# Mutating a minibinder against a Marinicella dehydratase

A phenylalanine on one of the target's helices sits in the middle of this site, with an asparagine and a lysine to one side and the end of the chain to the other. The target is a putative pterin-4-alpha-carbinolamine dehydratase from Marinicella, possibly just one domain of it. All structures and binding effects here are inferred by computation, and none is observed experimentally.

Target sequence: MNNSDTLETQCQPCQGGMNALSQDQIKSYMQTINPAWQYLPEAVSIKRSFNFKNFSKTMFFVNAVAAMADQQGHHPDVEFGYNYCRVRLTTHEAKGLTTNDFICAKKVDGLV

Starting binder, 76 residues: GYYRRRLREVLRELEDIERRHGSRLSREERDDLDYVMRRVRRYLSDDASDDEQAIMLNAAFFFLGVYRALVRRRAR

Computed backbone of the complex, before any changes:
């Protein structure tokens, strides 16, 4: 399961200039995460929207995302309301996407 | 492991709330409780890692706190 996706299972620190992934690498890594993740080339990010029945289920998910992000030292932008949560991942220091974004996306996929 | 044990404790407390206070919960609140218990059980019965169990513990513990306050407020 670690072919073109020789992805680490844990995020790595971005200290010292982790390189942004190429378009071919992004295309490849998109295949390793849920098809509902959307690549946003203008923002150089990936985003997935989640829908829930009510606020209780939404907050349960949001808190799980927060705990995962703190464990990984890599944090998404999160927008949520009563019955939805939108998770957006990018690596600001790389000015683009890194393997950390895909590691975290895969972990977020496991939280639903 | 530590996280597995703690997560079992949270599950038991959620089950206690259902058993002792289920009649005081709305249908939606009971459904939410069932949802969280199912998620916790999955992380106990699968080969979930310590990290995954720690994540679930944090989310489930927050939810437990909300429900403990809710049922306490509705108790006589």
């Amino acid at each position: 399961m670690n072919n073109s996706d020789t992805l680490e299972t844990q995020c790595q620190p971005c200290q010292g200039g982790m390189n942004a992934l190429s378009q071919d690498q992004i295309k490849s890594y998109m295949q390793t995460i849920n098809p509902a993740w959307q690549y946003l080339p203008e923002a150089v990010s990936i985003k997935r929207s989640f829908n829930f029945k009510n606020f209780s289920k939404t907050m349960f998910f949001v808190n799980a995302v927060a705990a995962m992000a703190d464990q990984q030292g890599h944090h998404p932008d999160v927008e949520f309301g009563y019955n939805y949560c939108r998770v957006r991942l990018t690596t600001h220091e790389a000015k683009g996407l890194t393997t950390n974004d895909f590691i975290c996306a895969k972990k977020v996929d496991g939280l639903v | 492991g530590y996280y597995r044990r703690r997560l079992r404790e949270v599950l038991r407390e959620l089950e206690d709330i259902e058993r002792r206070h289920g009649s005081r919960l709305s249908r939606e609140e009971r459904d939410d409780l069932d949802y969280v218990m199912r998620r916790v059980r999955r992380y106990l019965s699968d080969d979930a890692s310590d990290d995954e169990q720690a994540i679930m513990l944090n989310a489930a513990f927050f939810f437990l706190g909300v429900y403990r306050a809710l049922v306490r407020r509705r108790a006589r």

The binder's second and third helices close around that phenylalanine, the target's Phe60. Each round mutates the reference, meaning the best design so far. Mutated residues always belong to the binder.

## Round 1: R39K

Arg39, on helix 2, lies against the target's Phe60 and Val112 and hydrogen-bonds to the backbone of Gly110, Leu111 and Val112. With R39K, predicted association is favored over the starting design, so this becomes the reference.

Lys39 keeps the Phe60 contact and the Val112 backbone bond, while the binder's Tyr35 comes off Phe60. The contacts thin out, so they don't explain the gain.

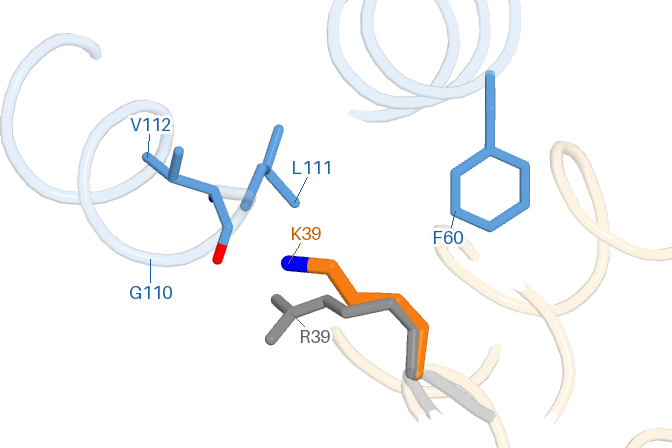
R39K beside the target's Phe60, Gly110, Leu111 and Val112, with the old side chain gray, the new one orange and target residues blue. The close-ups each come from a single predicted structure, whose polar contacts are dashed; a bond that most other predictions lack is treated as absent in the text.

## Round 2: D47Q

Asp47 sits in a binder loop without steady target contact. D47Q likely leaves complex formation unaffected in the model, and the reference stays.

Gln47 makes no lasting contact either, which probably explains why the lost charge matters little.

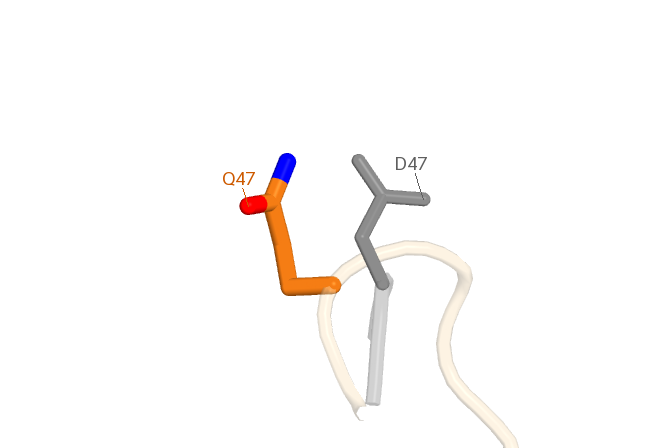
D47Q, with no target residue close enough to draw.

## Round 3: E52A

Glu52, on helix 3, has no regular partner on the target. If E52A is made, predicted binding is comparable, so the mutation is not kept.

Ala52 also stays clear, and the long acidic side chain seems dispensable. Elsewhere, the binder's Arg42 gains a hydrogen bond to the target's Val112 backbone.

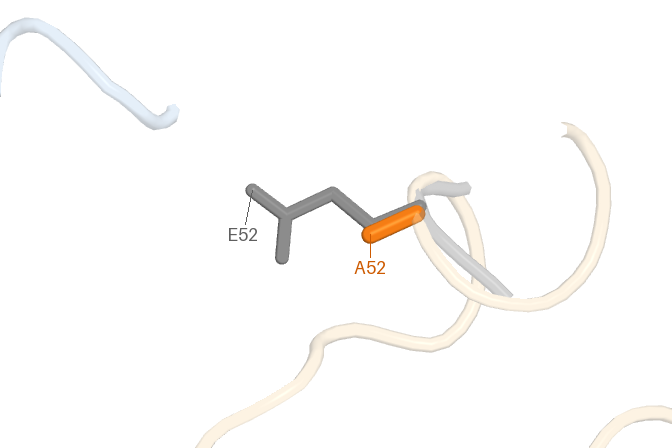
E52A, with no target residue within drawing range.

## Round 4: R42L

In the reference, Arg42 on helix 2 only grazes the target's Gly110 and Val112. The computed effect of R42L is a large drop in target engagement, and it is discarded.

Leu42 finds no steady partner. Contacts shift elsewhere, including loss of the salt bridge from the binder's Asp31 to the target's Lys57. Arginine's reach and charge may matter more than its light contact suggests.

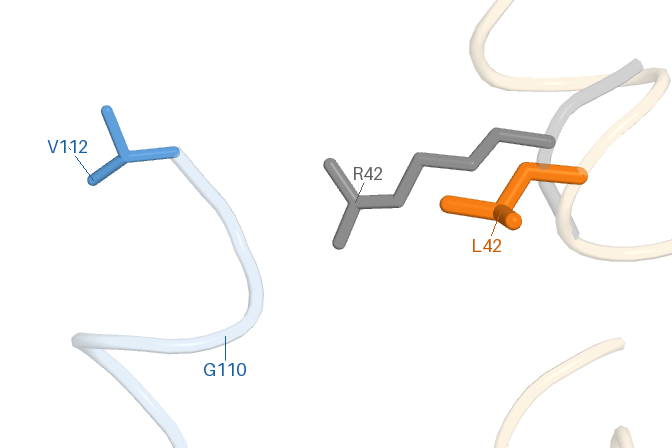
R42L near the target's Gly110 and Val112.

## Round 5: A59V and F63W

On helix 3, Ala59 nestles against the target's Phe60, Asn63 and Ala64, while the binder's Phe63 just brushes Ser56 and Phe60. Here is the prediction for A59V with F63W: binding is down. The reference stands.

Val59 keeps the same neighbors and Trp63 settles against Ser56 and Phe60, but the binder's Asn58 loses the target's Ala67. Extra bulk may disturb the fit, though either mutation could be responsible.

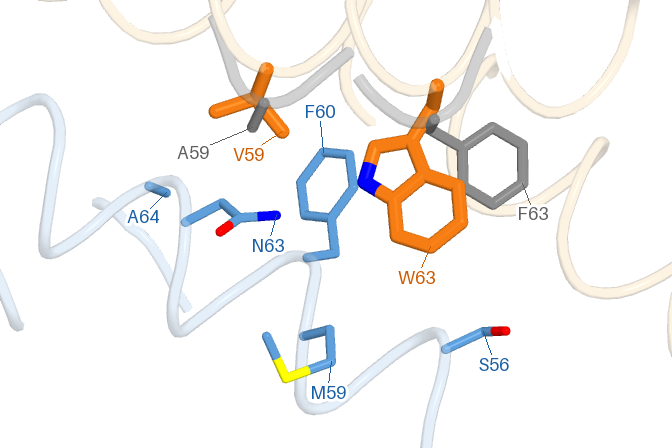
A59V and F63W with the target's Ser56, Met59, Phe60, Asn63 and Ala64.

## Round 6: V36I and A59G

Val36 meets the target's Phe60 from helix 2, and Ala59 meets Phe60, Asn63 and Ala64 from helix 3. With V36I and A59G, modelled association is strongly disfavored relative to the reference, and both are dropped.

No reliable bound arrangement emerges. Glycine removes a packing methyl and tends to loosen helices, while isoleucine could crowd Phe60, but this round cannot separate the two.

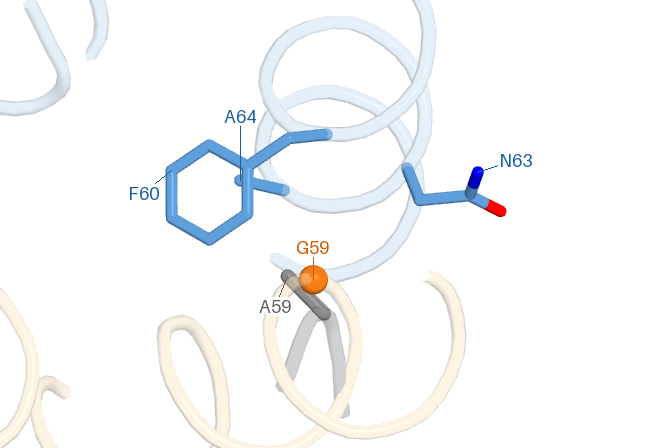
A59G near the target's Phe60, Asn63 and Ala64.

## Round 7: E28D

Glu28, on helix 2, rests against the target's Asn54 and hydrogen-bonds to it. E28D is predicted to disfavor complex formation, so glutamate stays.

Asp28 hardly reaches Asn54, and the Asp31 salt bridge to the target's Lys57 disappears. The charge is unchanged, which points to the missing methylene as the problem.

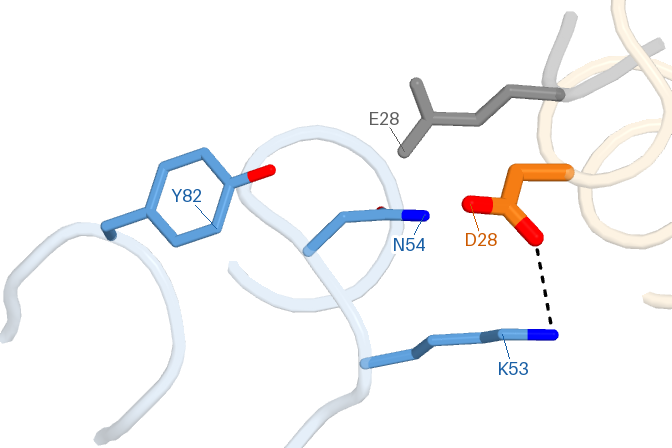
E28D with the target's Lys53, Asn54 and Tyr82.

## Round 8: Y43F

Tyr43, on helix 2, hydrogen-bonds to the backbone of the target's Gly110. If Y43F is made, binding is expected to be better. The new reference carries R39K and Y43F.

Phe43 leans on the target's Leu111 instead. The binder's Arg42 gains a bond to the Val112 backbone, and its Phe63 meets Phe60. Removing the hydroxyl may let this end of the helix seat more comfortably.

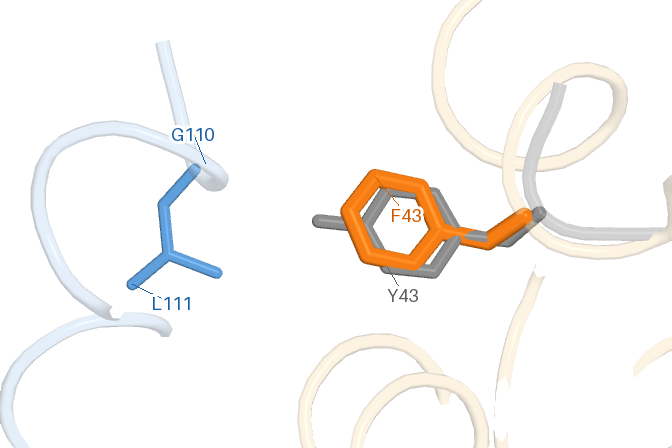
Y43F beside the target's Gly110 and Leu111.

## Round 9: D50E

Asp50, on helix 3, makes no sustained target contact. Under D50E, computed engagement is comparable to the reference, which is retained.

Glu50 preserves the charge and still finds no partner. The binder's Phe63 slips off the target's Phe60 at no evident cost.

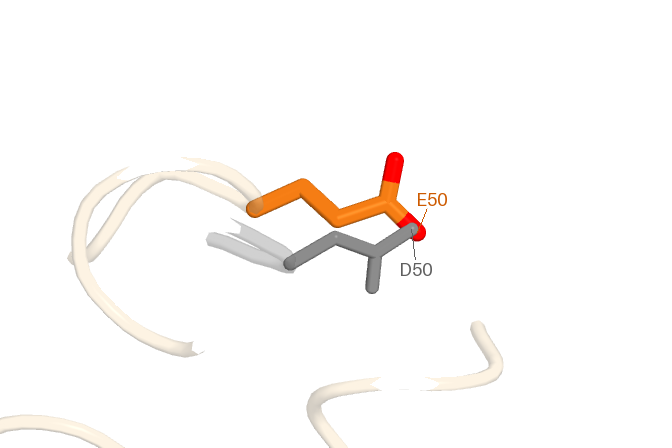
D50E, with no target residue near enough to show.

## Round 10: K39E

Lys39 touches the target's Phe60 and hydrogen-bonds to the Val112 backbone. The call for K39E is that predicted binding is sharply down, so lysine stays.

Glu39 still touches Phe60 but loses the bond. A carboxylate cannot donate to backbone oxygens, and it may be repelled by the terminal carboxylate of Val112, the last residue in the modelled chain.

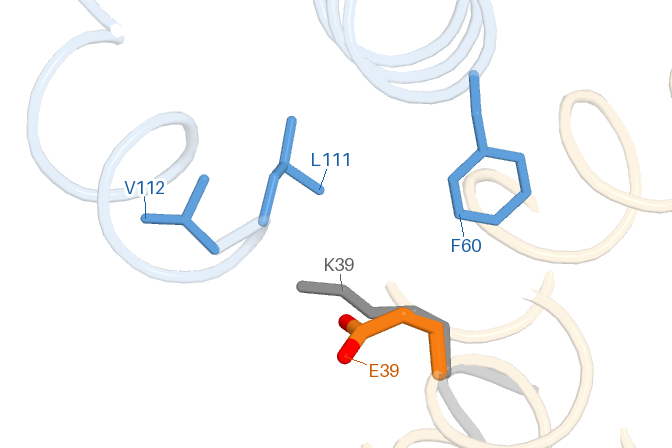
K39E with the target's Phe60, Leu111 and Val112.

## Round 11: D46E

Asp46 is a binder loop residue with no steady hold on the target. With D46E, predicted association is on par with the reference, and the mutation is set aside.

Glu46 stays unengaged, as you might expect of a conservative swap off the interface. New contacts from the binder's Asp31 to Lys53 and from its Ile55 to Leu111 bring no clear benefit.

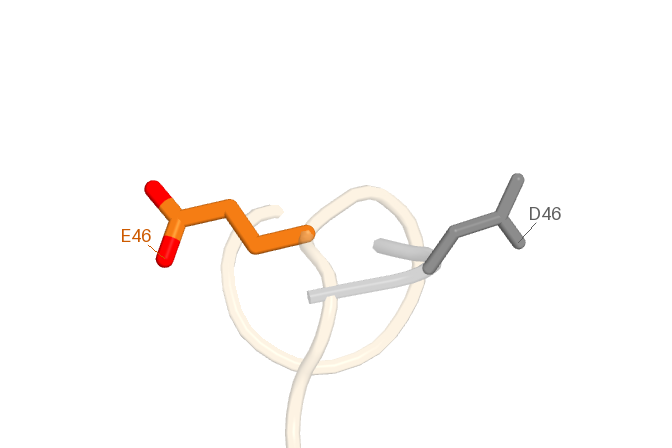
D46E, with the old binder laid onto the new pose and no target residue close enough to draw.

## Round 12: D32N

Asp32, on helix 2, hydrogen-bonds to the target's Asn54, touches Ser56 and forms a salt bridge with Lys57. D32N likely leaves modelled complex formation about the same, so the reference is unchanged.

Asn32 hydrogen-bonds to Asn54, Ser56 and Lys57. A similarly sized amide apparently compensates for the lost salt bridge.

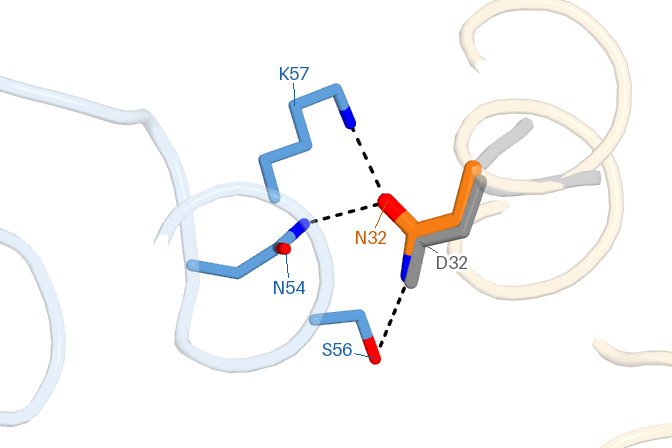
D32N among the target's Asn54, Ser56 and Lys57.

## Round 13: R42F

Arg42 now hydrogen-bonds to the backbone of the target's Gly110 and Val112. If R42F is made, predicted binding is far poorer, and arginine is retained.

Phe42, like leucine earlier, makes no steady contact. Neither can donate a side-chain hydrogen bond, suggesting that the target's chain end prefers a long, positively charged donor here.

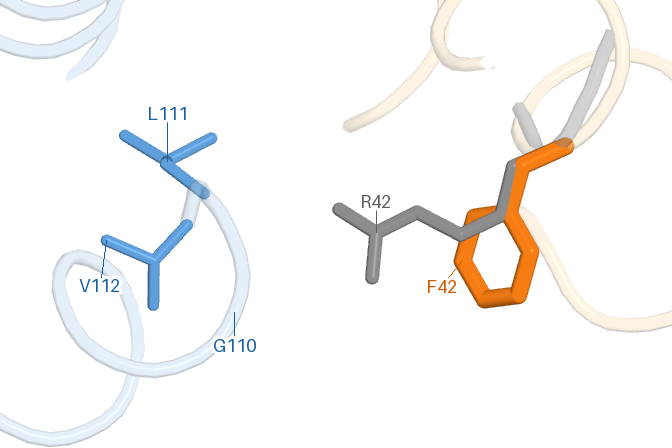
R42F near the target's Gly110, Leu111 and Val112.

## Round 14: Y35D and D51N

Tyr35, on helix 2, lies along the target's Lys57. Asp51, on helix 3, hydrogen-bonds to Gln10, rests on Gln71 and bonds to it through the backbone. Together, Y35D and D51N greatly reduce computed engagement, and neither is kept.

Asp35 forms a salt bridge with Lys57 while the binder's Asp31 loses its own, and Asn51 retains only the backbone bond. Losing the ring, the Gln10 bond or both could account for the drop.

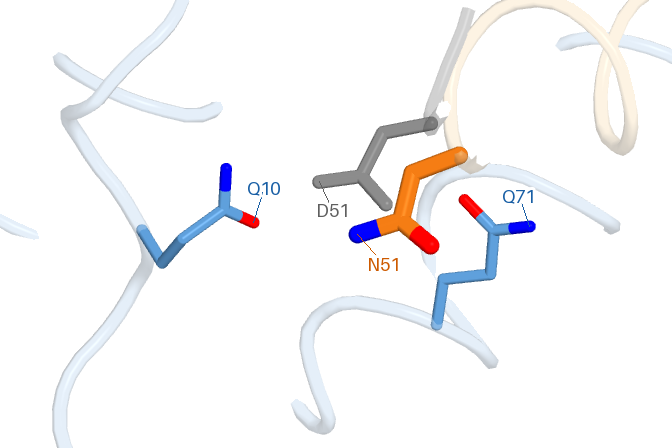
D51N with the target's Gln10 and Gln71.

## Round 15: F63Y

The binder's Phe63 rests against the target's Phe60. For F63Y, the prediction is that binding is far down, so the reference holds.

Tyr63 adds hydrogen bonds to the backbone of Ser56 and Phe60 and touches Met59 as well as Phe60. These gains don't explain the result, though burying a hydroxyl against an already hydrogen-bonded helix may be costly.

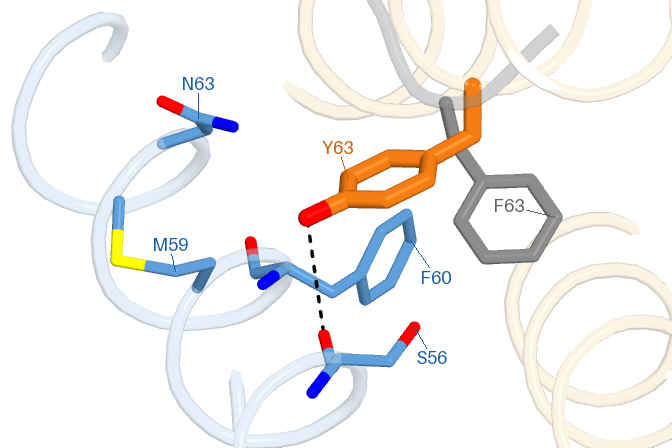
F63Y with the target's Ser56, Met59, Phe60 and Asn63.

## Round 16: Y35L and R42E

Tyr35 covers the target's Lys57, and Arg42 holds the Gly110 and Val112 backbone. With Y35L and R42E, predicted association is heavily disfavored, and the pair is discarded.

The model finds no trustworthy pose. Earlier losses at position 42 make the charge reversal a plausible cause, but the leucine may contribute too.

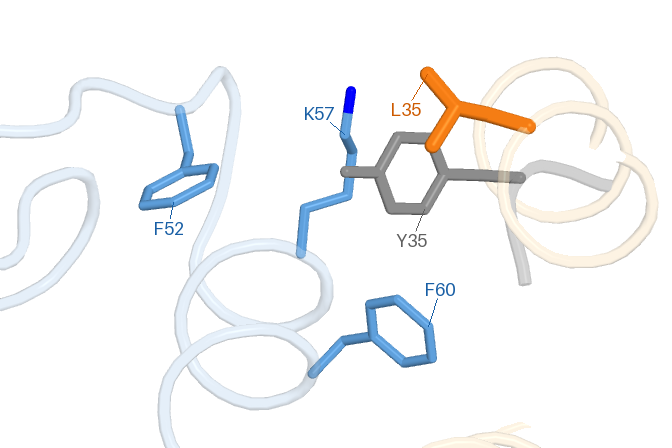
Y35L near the target's Phe52, Lys57 and Phe60.

## Round 17: K39Y and N58V

Lys39 touches the target's Phe60 and bonds to the Val112 backbone, while Asn58 on helix 3 sits against Ala67. K39Y with N58V is predicted to favor complex formation. Both join Y43F in the new reference.

Tyr39 gives up the bond and presses against Phe60 and Val112, and Val58 stays on Ala67. The binder's Tyr35 regains Phe60 as its Phe63 leaves. Both mutations plausibly suit their nonpolar neighbors, but neither can be credited alone.

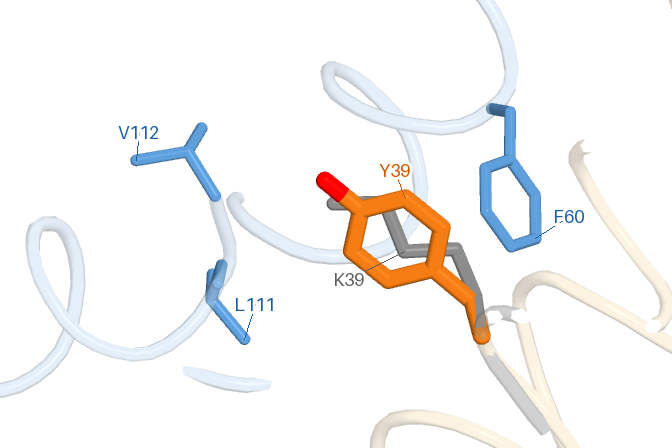
K39Y with the target's Phe60, Leu111 and Val112.

## Round 18: Y35F

Tyr35 now spans the target's Lys57 and Phe60. If Y35F is made, binding is expected to be much poorer, so tyrosine stays.

Phe35 touches the same residues. The hydroxyl seems to matter, but the contacts don't reveal why.

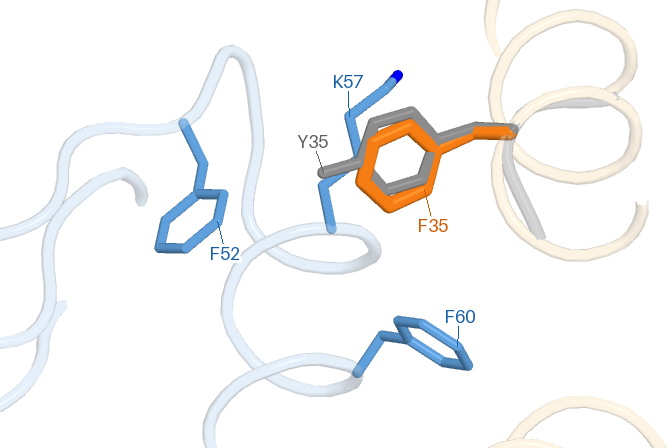
Y35F with the target's Phe52, Lys57 and Phe60.

## What this target wants from a binder

The best design comes from round 17 and differs from the start by R39Y, Y43F and N58V. Its modelled interface is confident and its predicted binding far better, though whether it really binds is unknown.

Final binder: GYYRRRLREVLRELEDIERRHGSRLSREERDDLDYVMRYVRRFLSDDASDDEQAIMLVAAFFFLGVYRALVRRRAR

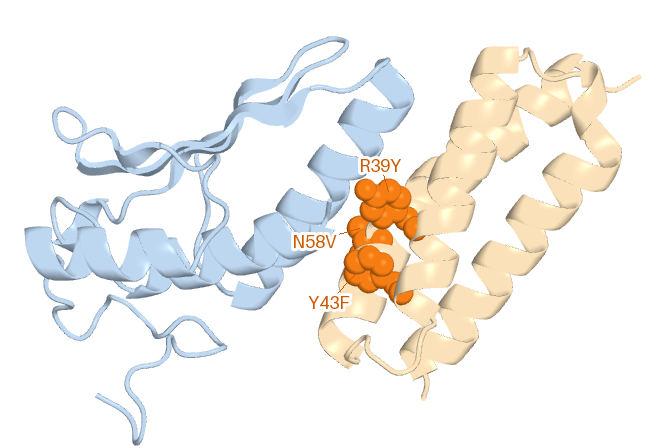
The final complex, with the target pale blue, the binder pale orange and side chains that differ from the start as orange spheres.

The predictions favor enclosing the target's Phe60 with the binder's Tyr35, Val36, Tyr39, Met56 and Ala59, while Ile55 and Val58 extend the nonpolar surface over the target's Ala67. Position 35 does best as tyrosine. Position 39 accepts lysine, or tyrosine when paired with Val58. Phenylalanine is preferred to tyrosine at 43 and 63, although neither ring keeps a steady contact in the final model.

At the edges, the predictions favor polar side chains with the right reach. The binder's Glu28 meets Asn54, Asp31 pairs with Lys57, position 32 takes aspartate or asparagine, and Asp51 meets Gln10 and Gln71. Arg42 holds the backbone at the target's chain end, which could look different if the full protein continues.

The models argue against an acid at 39, replacing Arg42 or Tyr35, and shortening Glu28. Resizing Ala59 also fares poorly, though only alongside other mutations. The swaps tried at 46, 47, 50 and 52 make little predicted difference.